How does an antibody grip a small helical protein that offers acids, bases and greasy side chains all within one site? That was the problem posed by an anaerobic benzoate catabolism transcriptional regulator from Clostridia, of which this sequence may be just one domain. Every structure and binding effect I describe was computed, not measured.

The target was: MEYFEILGIIVCEMRKEKKMSRKTLAMETGYSSTQIGRLERGKIKNPAYKMIAEIENVLDINMRSEIENFANKSDDKIAGIYKN

The starting antibody Fv was: VH: DVQLQESGPSLVKPSQTLSLTCSVTGDSVSRGFWSWIRKFPGNRLEYMGYVGSDGDKYYNPSLKSRISITRDTSKNQYYLDLNSVTTEDTATYYCANWGLDYWGQGTLVTVSA VL: DIVLTQSPATLSVTPGNSVSLSCRASQSVLYLLHWYQQKSHESPRLLIKYAKTRLSGIPSRFSGSGSGTDFTLSINSVETEDFGMYFCQQRTGDFVTFGGGTKLEIK

The predicted pose of the binder on its target:
């Protein structure tokens, strides 16, 4: 599983955990609902750091911590985002 | 705490529409995501779909052409409509929140002539 | 579609003994795997979320382990109240699927 697919799954789960619609996340981050949907489905293979940072700010999450929590629960390493 | 309760008919004839209501207390259906799940005879669970705010929704592809999940925020209720039922739709129907940590009691719906 | 395969289908155990219930996913679900108990004539009860996190009020004899594709629910020293159906459930994106269940019954 590629890191951008893992990233999309985490964004979707955390957004819904916070009871937030895709439209609301799009409005708060300044992206379109289509872009957010594509990110969540793993269709953006090299998401911009700025996009991820804005999503982190709006969702009030630490993506590094979420990916690290996943890495600690599996043998897979998510090197790209975790190392940056 | 959140509480959910299903209501609706217990018997539906083939080809009719199965319509159920979930009444929610302790939270608002105007926010978050609200699910329908069913359990067939033989203990198989099937996730049917959810409704959320701002037009967010998901329907299980196996039900896509037959299912509609809607909500009424003024009554704090959300609904399941399943069209063109057959005897294979006989199941216990549950409503539940997004996290599936709060479930209704379930209502058995039998589809028979 | 992500298929969750639970094994065994039925597990007979004498109270006081320990058991392990298996759930295997057809592709990785990360840690987004959850465990439910359902007794006769009751609604499903969430026991473990995110593979390992026990919900408040769930006895400590229940524990979850695994990630990716292979997950286990362990019950140490099974009590008579523990008999019933156990389901795993995954949620990755919009897709929510359940395992076929394991029936835990008295031997």
């Amino acid at each position: 599983m590629e890191y951008f697919e893992i990233l999309g799954i985490i964004v979707c789960e955390m957004r819904k955990e916070k009871k937030m619609s895709r439209k609301t996340l799009a409005m708060e981050t300044g992206y379109s609902s289509t872009q957010i949907g594509r990110l969540e489905r793993g269709k953006i293979k090299n998401p911009a750091y700025k996009m991820i940072a804005e999503i982190e700010n709006v969702l009030d999450i630490n993506m590094r911590s979420e990916i690290e929590n996943f890495a600690n629960k599996s043998d897979d390493k998510i090197a790209g985002i975790y190392k940056n | 705490d959140v509480q959910l309760q299903e209501s609706g008919p217990s018997l539906v004839k083939p080809s009719q529409t199965l319509s159920l209501t979930c009444s929610v207390t302790g939270d608002s259906v105007s926010r978050g995501f609200w699910s329908w799940i069913r359990k067939f005879p033989g203990n198989r669970l099937e996730y049917m779909g959810y409704v959320g705010s701002d037009g967010d929704k998901y329907y299980n592809p196996s039900l896509k052409s037959r299912i509609s999940i809607t909500r009424d925020t003024s009554k704090n209720q959300y609904y399941l409509d399943l069209n063109s039922v057959t005897t294979e739709d006989t199941a216990t129907y549950y409503c539940a929140n997004w996290g599936l940590d709060y479930w209704g009691q379930g209502t058995l719906v039998t589809v028979s002539a | 579609d992500i298929v969750l395969t639970q094994s065994p289908a039925t597990l007979s155990v004498t109270p006081g003994n320990s058991v392990s219930l298996s759930c295997r996913a057809s592709q990785s679900v990360l840690y987004l795997l959850h465990w439910y108990q359902q007794k006769s004539h009751e609604s499903p009860r969430l026991l473990i979320k995110y593979a390992k996190t026990r919900l408040s009020g769930i006895p400590s004899r229940f524990s979850g382990s695994g990630s990716g594709t292979d997950f286990t629910l362990s019950i140490n020293s099974v009590e008579t109240e523990d008999f019933g159906m156990y389901f795993c459930q995954q949620r990755t994106g919009d897709f929510v699927t359940f395992g076929g269940g394991t029936k835990l019954e008295i031997k």

I use H: and L: for its heavy and light chains and leave target residues unprefixed, numbering each chain sequentially.

At the start, L:Arg91 paired with Glu13 and L:Asp94 with Lys16 on one target helix, against which H:Trp98 packed. H:Asp27 paired with Lys19 in the following loop, while L:Leu30 covered a hydrophobic patch. A script then chose swaps, always building on the best design so far.

With H:Tyr50Phe and L:Tyr50Leu, the first variant likely ranked alongside the start as a binder. The heavy-chain tyrosine, in CDR-H2, had hydrogen-bonded to Lys16, and the light-chain one, in CDR-L2, to Glu13 and Glu17. Without those hydroxyls the antibody docked differently, with H:Phe50 on Met27 and L:Leu50 on Asn57. The tie therefore said little about the original site, and the start stayed.

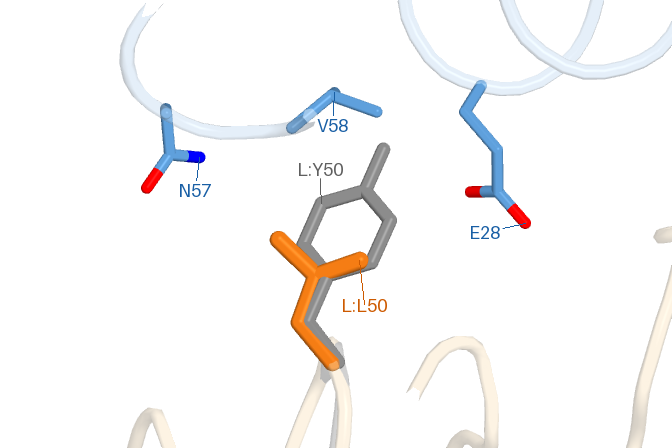
L:Tyr50Leu near Glu28, Asn57 and Val58, with the old binder laid onto the new pose; old side chains are gray, new ones orange and target residues blue. These views use one predicted model apiece and draw its polar contacts as dashes; the text goes by what most predictions agree on, which may be fewer bonds.

Once H:Phe33Ile was present, the predicted hold on the target loosened. The CDR-H1 ring had lain against Lys16, Lys19 and Met20, whereas isoleucine reached only Lys16, and H:Tyr50 lost its packing there. A broad, flat ring seemed better suited to spanning these long side chains.

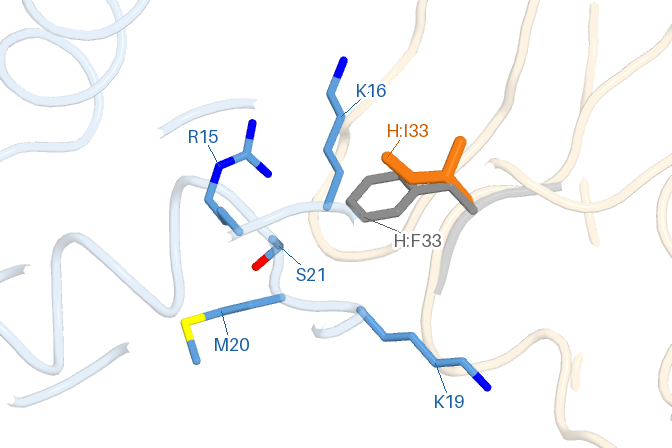
H:Phe33Ile with Arg15, Lys16, Lys19, Met20 and Ser21.

Relative to the start, H:Asp56Glu was predicted to bind better. In CDR-H2, aspartate had paired with Arg15, touched Ser21 and hydrogen-bonded to the Arg22 backbone. Glutamate gave up Ser21 but kept the rest, and also packed against Arg22 and formed a salt bridge with it. The extra methylene probably let the carboxylate serve both arginines. This became the best design so far.

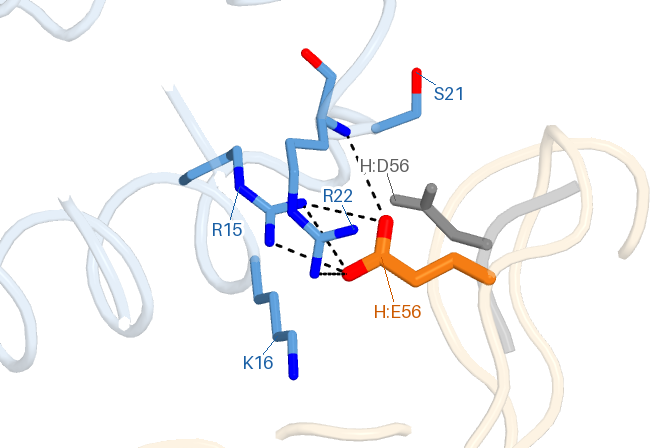
H:Asp56Glu with Arg15, Lys16, Ser21 and Arg22.

In this binder, H:Asp27Asn with L:Asp94Gly sharply reduced predicted binding. The swaps removed the acids in CDR-H1 and CDR-L3 that had paired with Lys19 and Lys16, and no reliable pose emerged. Those charges may have anchored the antibody, though I could not separate their contributions.

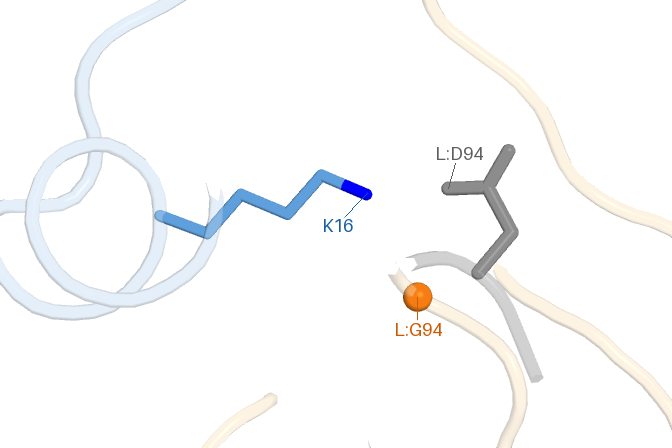
L:Asp94Gly with Lys16.

The computed outcome of L:Leu30Arg for target engagement was a loss. The CDR-L1 leucine had nestled against Met1, Ile6 and Phe70, and arginine retained only Phe70. A charged tip was presumably a poor match for that greasy patch.

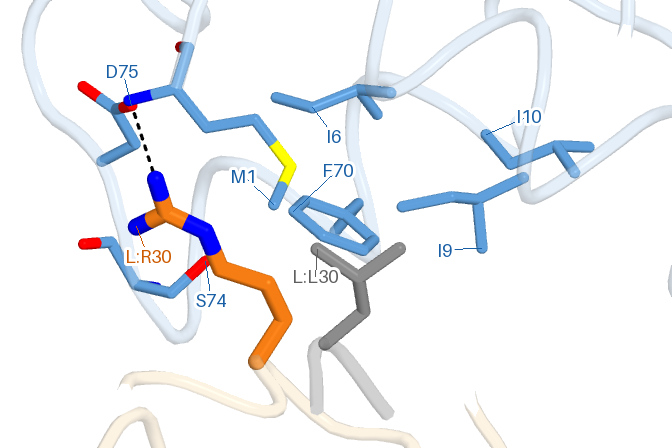
L:Leu30Arg with Met1, Ile6, Ile9, Phe70 and their neighbors.

With H:Trp98His and L:Leu32Tyr, the binder likely ranked far below the best design so far. The CDR-H3 tryptophan had covered Glu13, Lys16 and Glu17, but the smaller histidine met only Lys16. In CDR-L1, tyrosine packed on Ile9 and Glu13 where leucine had just grazed Ile9, while L:Tyr50 lost its packing on Glu13. Either the shrunken ring or crowding by the new one could have been responsible.

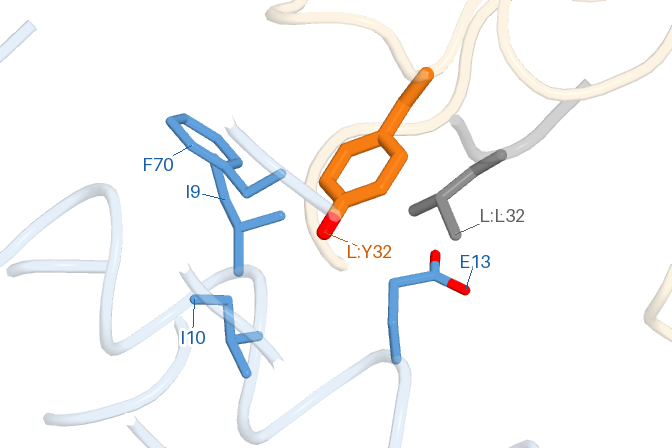
L:Leu32Tyr with Ile9, Ile10, Glu13 and Phe70.

When H:Gly32Asp and H:Glu56Gln came together, the modelled grip weakened. The new CDR-H1 aspartate formed a salt bridge with Lys19, which glycine had hardly reached, and L:Lys49 gained one with Glu17. Neutral glutamine, however, merely brushed Arg15, Ser21 and Arg22. The new pairings apparently did not repay the loss at the arginines, although neither swap was tested alone.

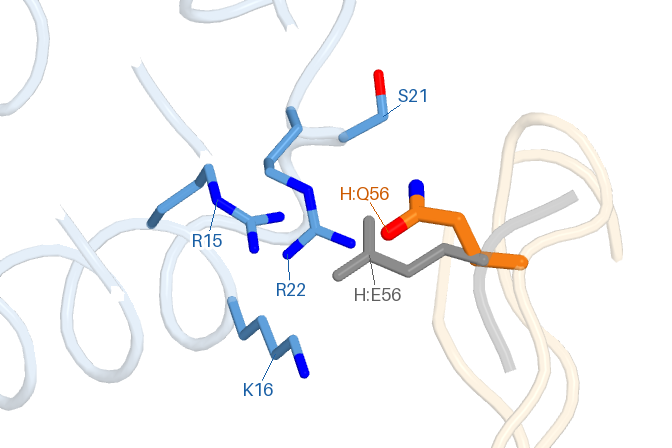
H:Glu56Gln with Arg15, Lys16, Ser21 and Arg22.

Compared with the best design so far, H:Gly32Asn probably bound about the same. Asparagine packed against Lys19, which glycine had only skimmed. Touching a flexible lysine seemed to be worth little, and glycine stayed.

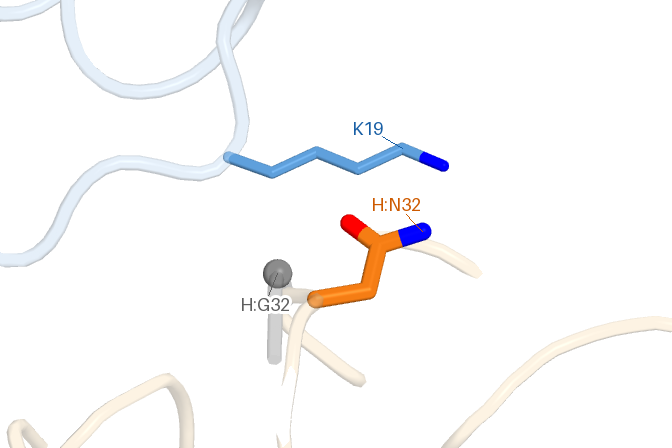
H:Gly32Asn with Lys19.

In this binder, L:Thr92Ile boosted predicted binding. The CDR-L3 threonine had made no lasting contact, whereas isoleucine packed on Ile9. Both are branched, but the larger, nonpolar side chain plausibly buried more of the hydrophobic helix face. This swap was carried forward alongside H:Glu56.

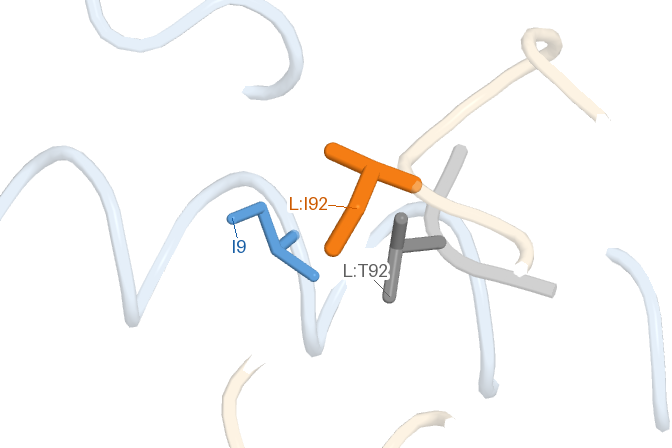
L:Thr92Ile with Ile9.

The computed result of H:Arg31Lys with H:Glu56Thr was a large loss. In CDR-H1, lysine let go of Lys19, against which arginine had packed. Short, neutral threonine lost all steady contact with Arg15 and Arg22, and nearby H:Asp54 slipped off Lys23. I suspected the missing carboxylate, as with glutamine, but this pair could not prove it.

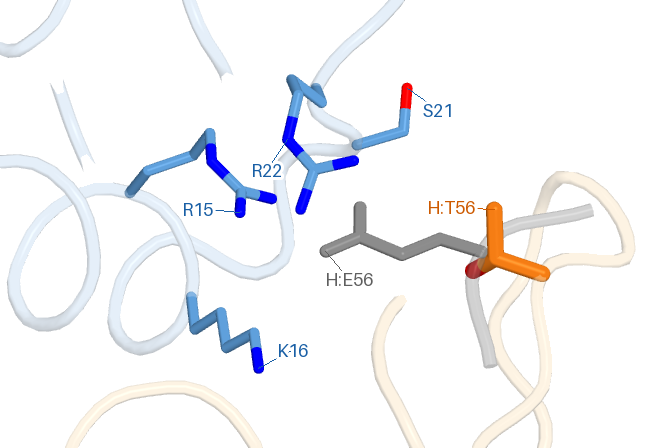
H:Glu56Thr with Arg15, Lys16, Ser21 and Arg22.

With H:Asp54Tyr, the binder likely ranked level with the best design so far. The CDR-H2 aspartate had hydrogen-bonded to Ser21 and Thr24 and packed on Ser21 and Lys23. Tyrosine kept only the Lys23 packing, and H:Arg31 came off Lys19. Perhaps water made those hydrogen bonds nearly as well, or the ring compensated. Aspartate stayed.

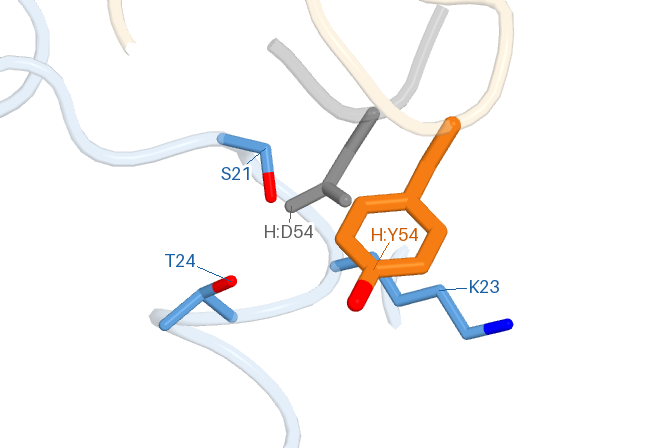
H:Asp54Tyr with Ser21, Lys23 and Thr24.

With H:Arg31Thr in place, the predicted hold stayed about as firm, and the swap was not kept. Threonine scarcely reached Lys19, so it gave up arginine's packing but also removed a positive charge beside a lysine. Those effects may have cancelled. This tolerance pointed further toward H:Glu56Thr as the cause of the earlier large loss.

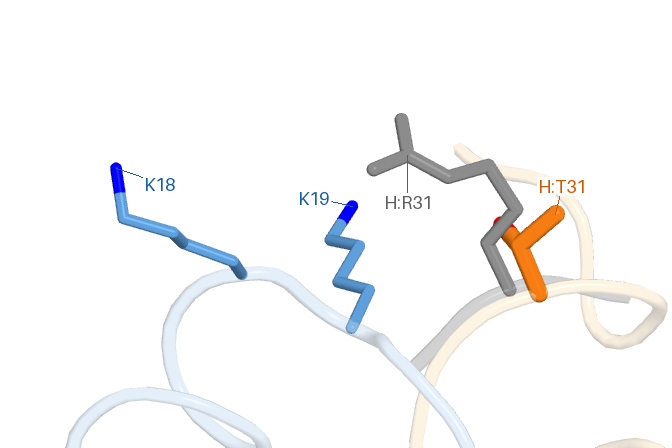
H:Arg31Thr with Lys18 and Lys19.

Relative to the best design so far, H:Lys57Met with L:Tyr31Arg was predicted to bind better. Position H:57, in CDR-H2, had no steady target contact before or after. In CDR-L1, tyrosine had simply rested on Phe70. Arginine packed on Asn69 and Phe70 and hydrogen-bonded to the backbone of Glu68 and Asn69, while its own backbone bonded with that of Phe70. Guanidinium suits the exposed carbonyls at a helix end, making arginine the likelier contributor, though it was never isolated. Both swaps were carried forward.

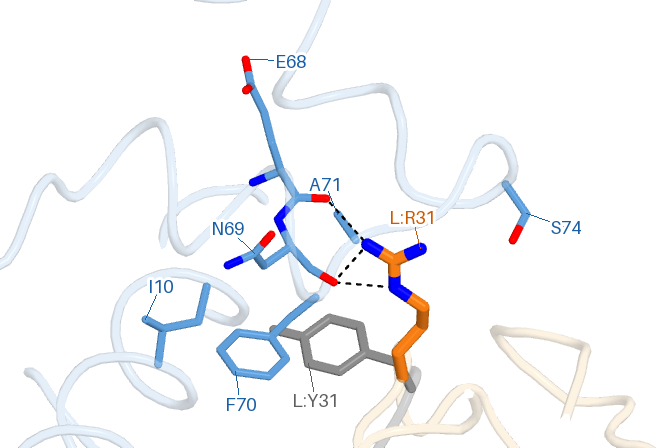
L:Tyr31Arg with Glu68, Asn69, Phe70 and their neighbors.

In this binder, H:Gly32Gln with H:Trp98Met cut predicted binding severely. No trustworthy pose remained, so there were no new contacts to read. Glycine had only grazed Lys19, while tryptophan had spanned Glu13, Lys16 and Glu17. Since H:32 had tolerated asparagine, losing the indole was my leading suspect, but the longer glutamine could also have interfered.

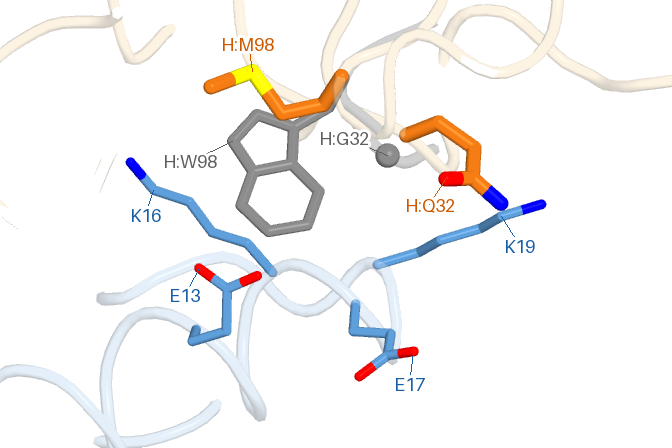
H:Trp98Met and H:Gly32Gln with Glu13, Lys16, Glu17 and Lys19, the variant laid onto the earlier design's pose.

The modelled outcome of L:Tyr50Pro for target engagement was a large loss. By now this tyrosine hydrogen-bonded to Glu13 and packed on Glu13 and Phe70. Proline kept only Phe70, while H:Trp98 lost Glu13 and Glu17, and L:Arg31 lost its packing on Asn69. The tyrosine seemed to support its neighbors in this pose, and proline may also have strained the loop.

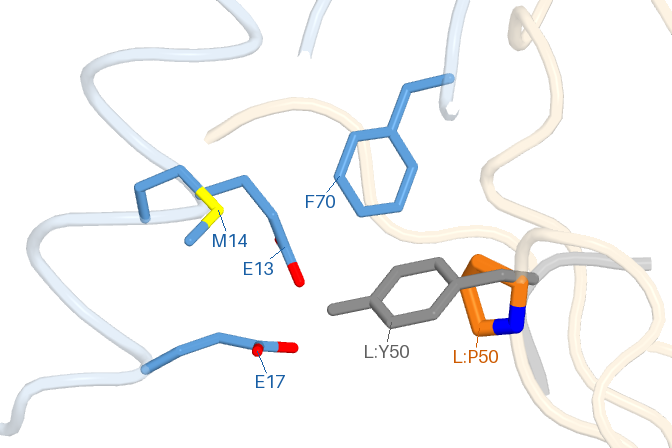
L:Tyr50Pro with Glu13, Met14, Glu17 and Phe70.

With L:Tyr50Arg, the binder likely ranked far below the best design so far. Arginine kept Phe70 and replaced the tyrosine's contacts at Glu13 with salt bridges to Glu13 and Glu17, while L:Arg31 lost its hold on Asn69. The contacts did not fully explain so large a drop. Burying another charge near L:Arg91 may have cost more than the salt bridges returned.

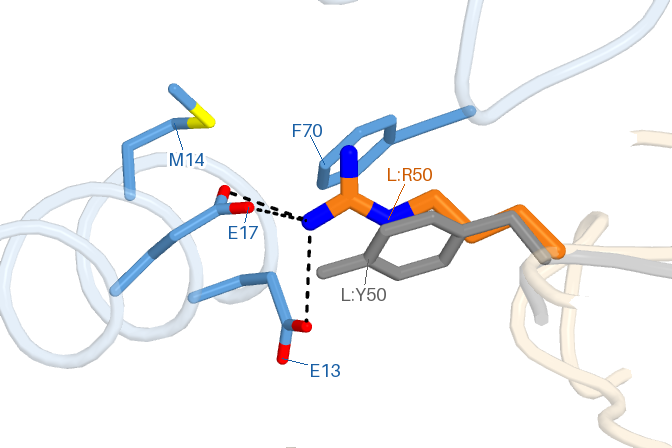
L:Tyr50Arg with Glu13, Met14, Glu17 and Phe70.

The best design overall carried H:Asp56Glu, H:Lys57Met, L:Tyr31Arg and L:Thr92Ile. It was predicted to bind far better than the start, with a confidently modelled interface.

Its sequence was: VH: DVQLQESGPSLVKPSQTLSLTCSVTGDSVSRGFWSWIRKFPGNRLEYMGYVGSDGEMYYNPSLKSRISITRDTSKNQYYLDLNSVTTEDTATYYCANWGLDYWGQGTLVTVSA VL: DIVLTQSPATLSVTPGNSVSLSCRASQSVLRLLHWYQQKSHESPRLLIKYAKTRLSGIPSRFSGSGSGTDFTLSINSVETEDFGMYFCQQRIGDFVTFGGGTKLEIK

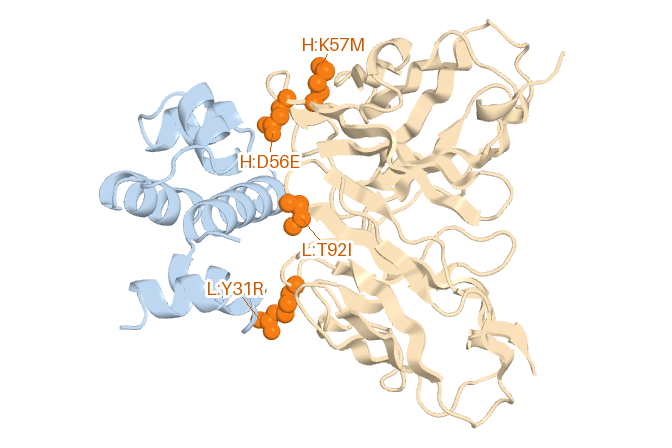
The whole final complex, with the target pale blue, the binder pale orange and side chains that differ from the start as orange spheres.

So what did this target want? The predictions favored aromatic rings around the charged helix: H:Phe33 over Lys16, Lys19 and Met20, L:Tyr50 at Glu13 and, on evidence from paired swaps, H:Trp98 across Glu13, Lys16 and Glu17. They favored an acid at H:56 long enough to reach both Arg15 and Arg22, and keeping H:Asp27 and L:Asp94, tested only together, opposite the lysines. The greasy patch called for nonpolar side chains at L:30 and L:92, and the helix end near Asn69 probably for arginine at L:31.

Positions H:31 and H:54 looked more forgiving. The changes to avoid were shrinking those rings, neutralizing the acids that met Arg15, Lys16, Lys19 and Arg22, putting charge on the hydrophobic patch, and trading a well-seated tyrosine for the promise of a salt bridge.